The starting design is an 89-residue helical minibinder set against a CinA C-terminal domain-containing protein from an unclassified Porphyromonas. Its first helix lies across the target's strands and the helix near the target's C-terminus, while its second helix adds contacts alongside.

Target sequence: MEELIERIHTLCLKTKLTLATAESCTGGRLASLLTSISGASNVFRSGVIAYSADCKTSLLGVSADLITKHTVVSSEVAEAMACGVTQLIKADIGLATTGIAGPTGGTKQTPVGSVWIALNYREKTSSRLLHLSGNRAEIIEQTCHELLTELRQMLQTLADE

Starting design: SRRRYARRREILLDAWFAIQALMRAGDGLETPAERERAKRLYSEAADDLARAQTVEEVEEILERLYRISPPEVQPLARRLLEEFRRRYQ

Predicted structure:
Amino acid sequence: MEELIERIHTLCLKTKLTLATAESCTGGRLASLLTSISGASNVFRSGVIAYSADCKTSLLGVSADLITKHTVVSSEVAEAMACGVTQLIKADIGLATTGIAGPTGGTKQTPVGSVWIALNYREKTSSRLLHLSGNRAEIIEQTCHELLTELRQMLQTLADE
Amino acid sequence: SRRRYARRREILLDAWFAIQALMRAGDGLETPAERERAKRLYSEAADDLARAQTVEEVEEILERLYRISPPEVQPLARRLLEEFRRRYQ
């Protein structure tokens, strides 16, 4: 993890890109990791912990209809969170997490360890559903690692000119 | 130079997001083994993309992904390859 964070920091400086986070189930862990390095304020602008559904609407502009139709554990809500935080914070890249870290709160259709991650950059947004196992802390850490790995890969691709 | 860099960045960004769409499709495969294999395939392709120097090299990466993707993902991989060709070839 430490090497991954150092690499992201270096790549953000090289590409002159800034970051914002919109977290639900990770509860601030993603922002904590991104700020664990000296000089983080040069690349990390801010993060929002939009933990309840209504706070996703009020803080990030996620449509209440979208939440009703798809639930908060969905690609649509994760992507809207990433886009919303990018616009709110005026960062270049928005990172979002929403899902079921457990040990409770899962269903047959959305079991514990079901976590959507999303990344927004400019007019493009990606999202993926993770199928994670382990305890609550392990699911949160794996969520962060997966999203930060995707971020590092994108930054590496953009930096090699 | 600044225009060339911006154009190259756009090509690479489009390809990176195409690979993410494929990885997302791989996450929908039936078994954990299939999902993990797809994840490794597309993660490796994203790393290869960082080394691509020409639009032809980017196209070769996407073409390979179409050939070697799981059957359930191949229709999406073909569509993304065709969209890339229309835009950049």

On the binder's first helix, Leu12, Leu13, Trp16 and Phe17 present a hydrophobic face to the region around target Met154. Farther along, binder Met23, Arg24 and Asp27 meet the target strand that carries Ser127 and Arg128. From the second helix, binder Lys39 and Asp47 form salt bridges with target Glu146 and Arg152.

All structures and effects on binding described here are computed, not measured. Each design makes a single change to the running best, which at first is the starting design.

## Design 1: Arg24His

Problem: Binder Arg24, on the first helix, hydrogen-bonds to target Ser75 and Ser127, forms a salt bridge with Glu79 and rests against Trp116. What happens with histidine in its place?

Solution: The design is a better predicted binder, and Arg24His is carried forward. His24 gives up target Ser75 and Glu79 but stays against Trp116 and settles onto Ser127, hydrogen-bonding to both its side chain and its backbone. Nearby, binder Asp27 gains contacts with target Arg128 and Leu129, although the second helix loses some of its own. The compact ring probably lets the first helix fit the strand more closely.

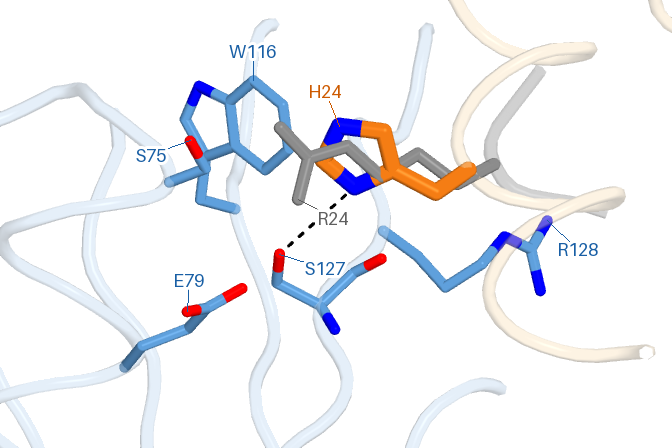
Arg24His, with the old side chain in gray, the new one in orange, and target Ser75, Glu79, Trp116, Ser127 and Arg128 in blue. The close-ups each come from a single predicted structure, whose polar contacts are dashed; the description keeps to bonds found in a majority of the models.

## Design 2: Asp27Glu

Problem: Binder Asp27 now lies against target Arg128 and Leu129, with a salt bridge to the former and a hydrogen bond to the latter's backbone. Its own backbone bonds to target His131. How does the longer glutamate compare?

Solution: It makes a poorer predicted binder and is dropped. Glu27 still touches target Arg128 and Leu129 and hydrogen-bonds to His131, but the salt bridge and the bond to Leu129 are gone. The extra carbon seems to put the same charge out of position.

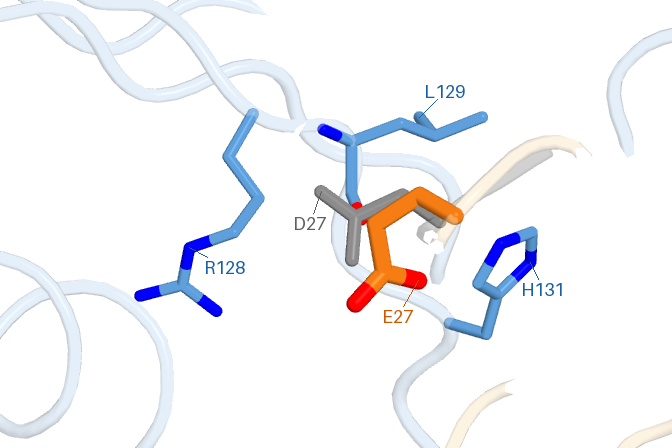
Asp27Glu beside target Arg128, Leu129 and His131.

## Design 3: Arg8Val

Problem: In the running best, Arg8, early in the first helix, hydrogen-bonds to the backbone of target Asp160. What does valine do here?

Solution: The result is a much poorer predicted binder, so arginine stays. Val8 makes no lasting contact with the target, and binder Asp27 loses its packing against target Arg128. Valine branches close to the backbone and suits helices poorly, which may contribute.

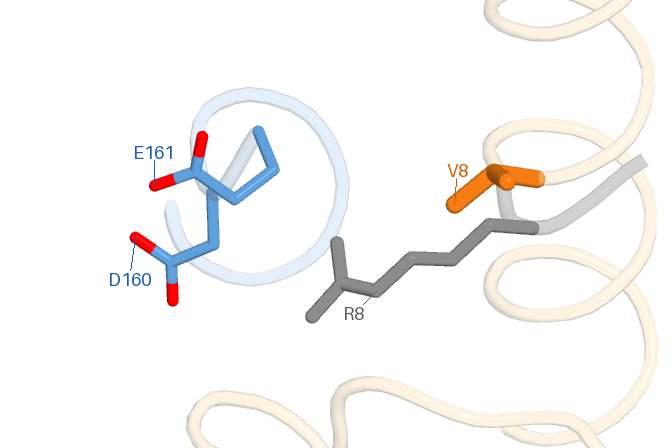
Arg8Val with target Asp160 and Glu161.

## Design 4: Trp16Gln

Problem: Binder Trp16, midway along the first helix, lies on Glu150, Gln153 and Met154 of the target's helix. What follows from swapping its rings for glutamine's polar side chain?

Solution: This design is a far poorer predicted binder and is set aside. Gln16 reaches target Gln153 and Met154 but not Glu150, and binder His24 loses its hydrogen bonds to target Ser127. A slim, flexible amide probably cannot cover this surface as a ring does.

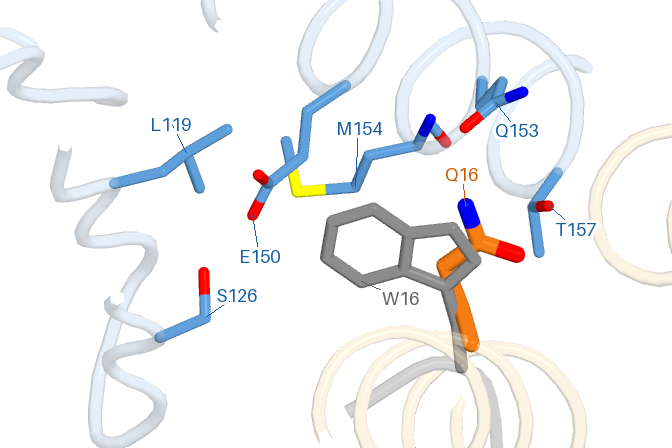
Trp16Gln with target residues including Glu150, Gln153 and Met154.

## Design 5: Arg8Lys

Problem: Lysine keeps the positive charge of binder Arg8 but replaces the group that bonds to the backbone of target Asp160. How does it fare?

Solution: As a predicted binder it is about level with the running best, which keeps Arg8. Lys8 has no lasting target contact either, so the missing hydrogen bond alone cannot explain valine's result. Positive charge or compatibility with the helix may matter more.

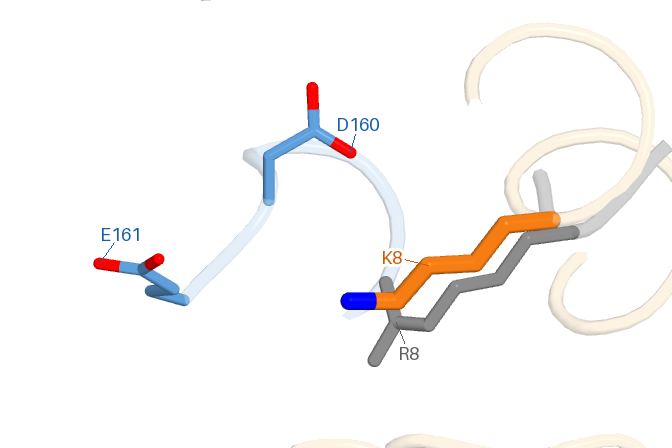
Arg8Lys near target Asp160 and Glu161.

## Design 6: Asp27Arg

Problem: Binder Asp27 pairs with target Arg128 and also engages Leu129 and His131. What if arginine reverses its charge?

Solution: A much poorer predicted binder results, and aspartate is retained. Arg27 touches target Arg128, placing two positive charges together, and the contacts with Leu129 and His131 disappear. Binder Met23 also comes off target Arg128, and binder Asp14 loses its salt bridge to target Lys124. Repulsion likely disturbs the seating of the helix.

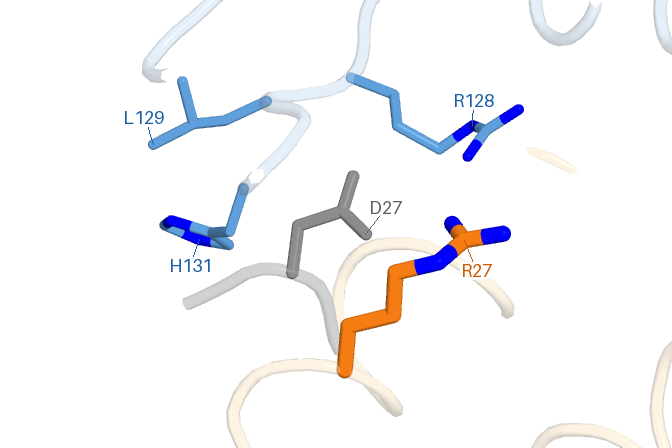
Arg128, Leu129 and His131 of the target around Asp27Arg.

## Design 7: Ala46Thr

Problem: Binder Ala46, on the second helix, only grazes target Gln153. What comes of the bulkier threonine?

Solution: It is neither a better nor a poorer predicted binder, and alanine stays. Thr46 brushes target Gln153 and Thr157, while binder Trp16 loses contact with target Gln153. The added atoms apparently bury too little surface to count.

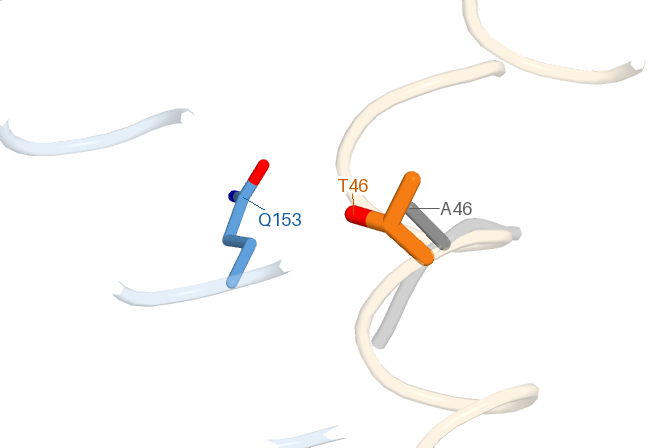
Ala46Thr next to target Gln153.

## Design 8: Phe17Leu

Problem: From the first helix, binder Phe17 spans target Lys124, Thr125 and Ser126 on a strand and Met154 on the neighboring helix. How does leucine, hydrophobic but not aromatic, perform?

Solution: Leucine gives a far poorer predicted binder and is not kept. It retains target Lys124 and Ser126 but misses Thr125 and Met154, and binder Leu13, Trp16 and His24 lose contacts too. Hydrophobic character alone seems insufficient without the ring's reach.

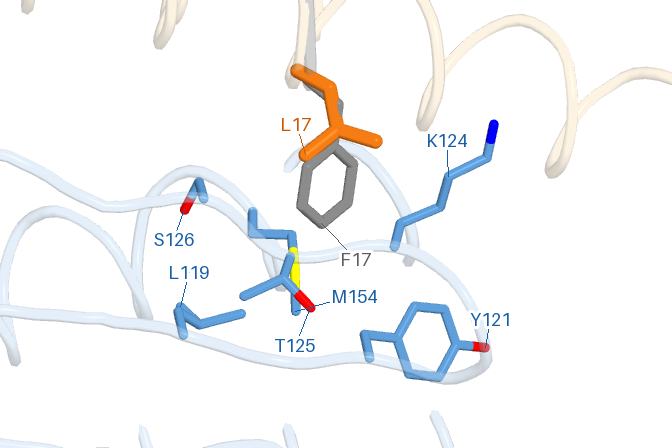
Phe17Leu with target residues including Lys124, Thr125, Ser126 and Met154.

## Design 9: Ala50Ser

Problem: Binder Ala50, on the second helix, makes only glancing contact with target Thr157 and Asp160. What does adding serine's hydroxyl do?

Solution: The design is a comparable predicted binder, leaving the running best as it is. Ser50 skims target Thr157 without forming a hydrogen bond to the target. Either small residue appears to fit at this edge.

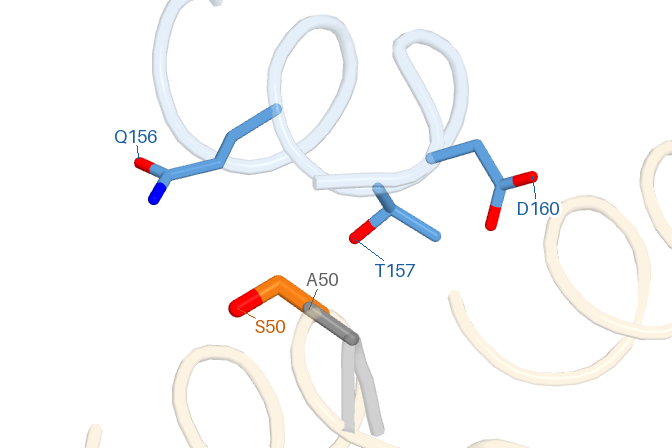
Ala50Ser alongside target Gln156, Thr157 and Asp160.

## Design 10: Trp16Tyr

Problem: Binder Trp16 covers target Glu150, Gln153 and Met154 with two fused rings. How does tyrosine's single ring with a hydroxyl compare?

Solution: The two are similar predicted binders, and the change is not adopted. Tyr16 rests on target Gln153 and Met154 and hydrogen-bonds to the backbone of Glu150. Binder Ser43 gains a bond to target Gln153, while binder Leu13 leaves target Met154. These gains and losses may roughly cancel.

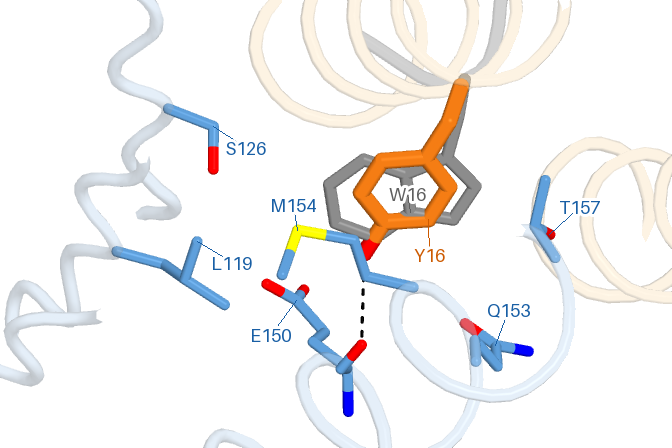
Trp16Tyr with target Glu150, Gln153, Met154 and their neighbors.

## Design 11: Phe17Val

Problem: Binder Phe17 bridges target Met154 and the strand from Lys124 to Ser126. What happens with the short, branched valine?

Solution: This is a much poorer predicted binder, so phenylalanine remains. Val17 touches only target Lys124. Binder Trp16 picks up target Leu119 and Ser126 and leaves Gln153, as though leaning into the vacated space, but that apparently cannot replace the missing ring.

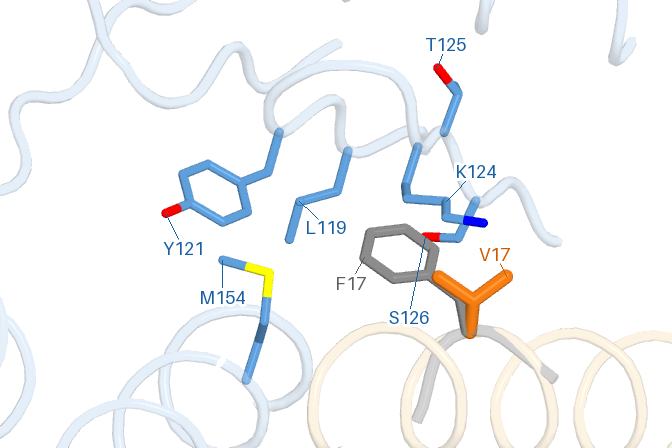
Phe17Val among target Leu119, Tyr121, Lys124, Thr125, Ser126 and Met154.

## Design 12: Phe17Glu

Problem: Besides target Thr125, Ser126 and Met154, binder Phe17 touches the positively charged target Lys124. What does a negatively charged glutamate do in its place?

Solution: It produces a far poorer predicted binder and is discarded. Glu17 does form a salt bridge with target Lys124, but it loses the ring's other partners, and binder Leu13 comes off target Met154. The charge pair probably repays little of the lost packing.

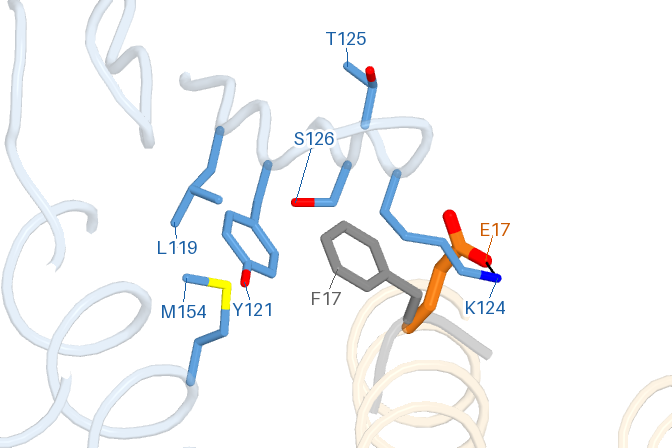
Phe17Glu with target Lys124 and nearby residues, including Ser126 and Met154.

## Design 13: Leu12Met

Problem: Binder Leu12, on the first helix, leans on target Thr157. What is the effect of the more flexible methionine?

Solution: The design is about as good a predicted binder as the running best, which keeps leucine. Met12 rests on the same target residue, and binder Gln20 gains contact with target Glu150. Both hydrophobic side chains seem to do the same job.

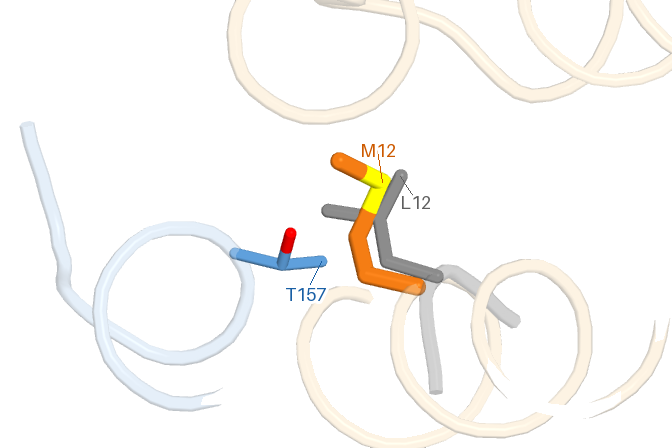
Leu12Met beside target Thr157.

## Design 14: Met23Phe

Problem: Binder Met23, on the first helix, lies against target Arg128. What if phenylalanine puts a ring there?

Solution: The ring makes for a much poorer predicted binder, and methionine stays. Phe23 still touches target Arg128, but binder Asp27 no longer packs against that arginine. A rigid ring may crowd the pair, although the modest shift in contacts does not fully explain so large an effect.

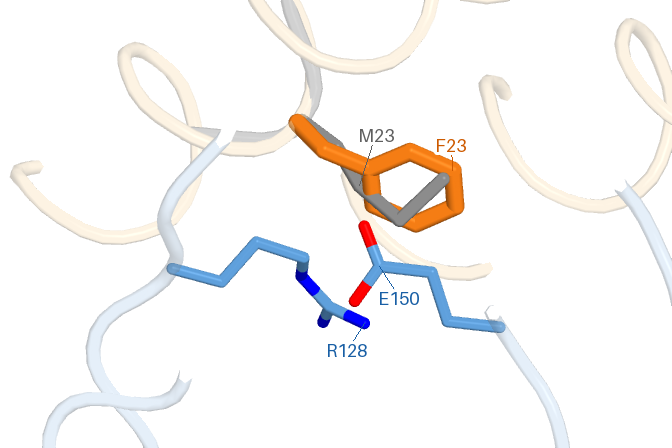
Met23Phe with target Arg128 and Glu150.

## Design 15: Arg9Ser

Problem: Binder Arg9, early in the first helix, touches target Leu158 and hydrogen-bonds to its backbone. How does the much smaller serine fare?

Solution: It gives an essentially equivalent predicted binder and is not carried forward. Ser9 loses the hydrogen bond but still meets target Leu158, and binder Trp16 gains contact with target Thr157. The bond probably adds little at the rim, where water can compete for it.

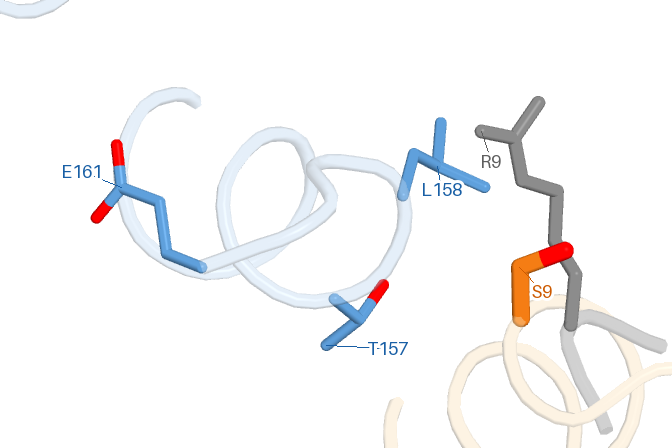
Arg9Ser near target Thr157, Leu158 and Glu161.

## Design 16: Trp16Phe

Problem: Binder Trp16 sits on target Glu150, Gln153 and Met154. What happens with phenylalanine, a smaller ring with no polar group?

Solution: This design is a better predicted binder and becomes the running best. Phe16 keeps the same partners, while binder Gln20 gains contact with target Glu150 and binder Ser43 bonds to target Gln153 through both backbone and side chain. Those neighboring gains also appear with Gln16, so they are not enough alone. Phenylalanine likely makes room for them while preserving aromatic packing, without tyrosine's hydroxyl to accommodate.

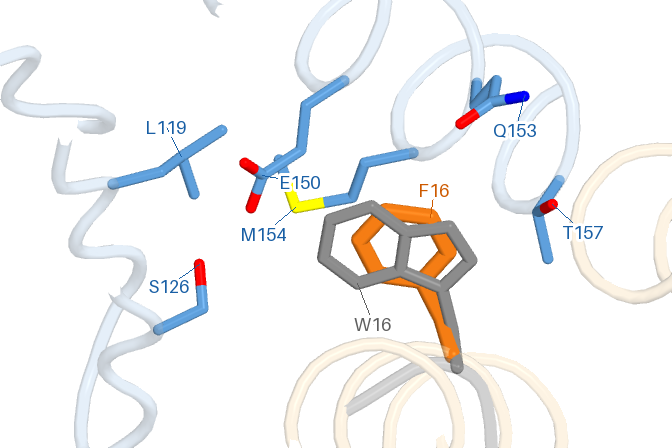
Trp16Phe with target residues including Glu150, Gln153 and Met154.

## Design 17: Arg35Leu

Problem: Binder Arg35, on the second helix, rests against target His131. How does the shorter, uncharged leucine compare?

Solution: Leucine yields a poorer predicted binder, so arginine is kept. Leu35 still contacts target His131, but binder Asp27 loses its salt bridge with target Arg128. Binder Arg35 may help hold that neighboring pair in position.

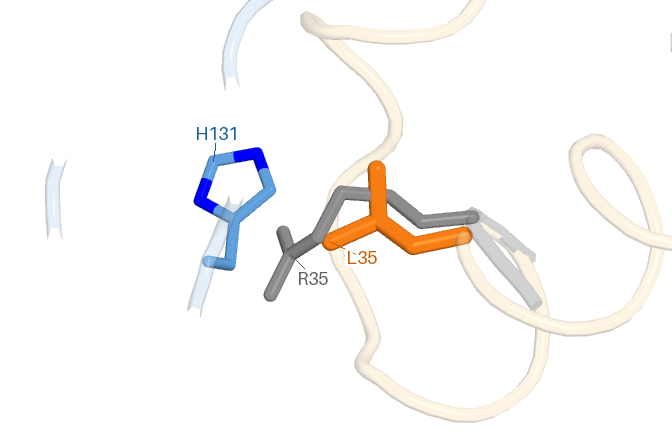
Arg35Leu next to target His131.

## The final design

The best design overall carries Arg24His and Trp16Phe. It is a better predicted binder than the starting design, and its interface is modelled with confidence.

Final design: SRRRYARRREILLDAFFAIQALMHAGDGLETPAERERAKRLYSEAADDLARAQTVEEVEEILERLYRISPPEVQPLARRLLEEFRRRYQ

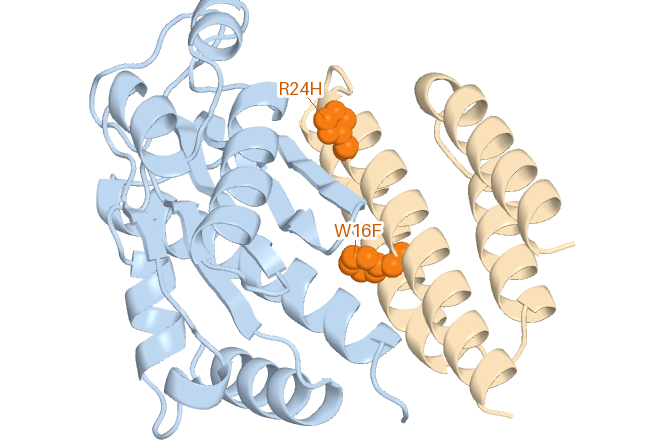
The whole final complex, with the target in pale blue, the binder in pale orange, and the side chains of binder Phe16 and His24 as orange spheres.

## What this target wants from a binder

The predictions favor two anchors on the binder's first helix. One is an aromatic pair. Binder Phe17 links the target's strand to Met154, and leucine, valine and glutamate all fall far short there. At binder position 16, facing the target's helix, phenylalanine leads, tryptophan and tyrosine follow, and glutamine is far behind.

The other anchor is a close polar fit along the target strand from Ser127 to His131. Here the predictions favor histidine at binder position 24, bonded to target Ser127, and the short, acidic aspartate at binder position 27, paired with target Arg128. Around them, binder Met23 is preferred over phenylalanine and binder Arg35 over leucine.

Binder positions 9, 12, 46 and 50 each tolerate the one substitution tried, without predicted gain, and position 8 accepts arginine or lysine but not valine. Above all, the predictions argue against removing either aromatic anchor residue's ring, lengthening or reversing the charge-bearing side chain at binder position 27, and making nearby changes that disturb its hold on target Arg128.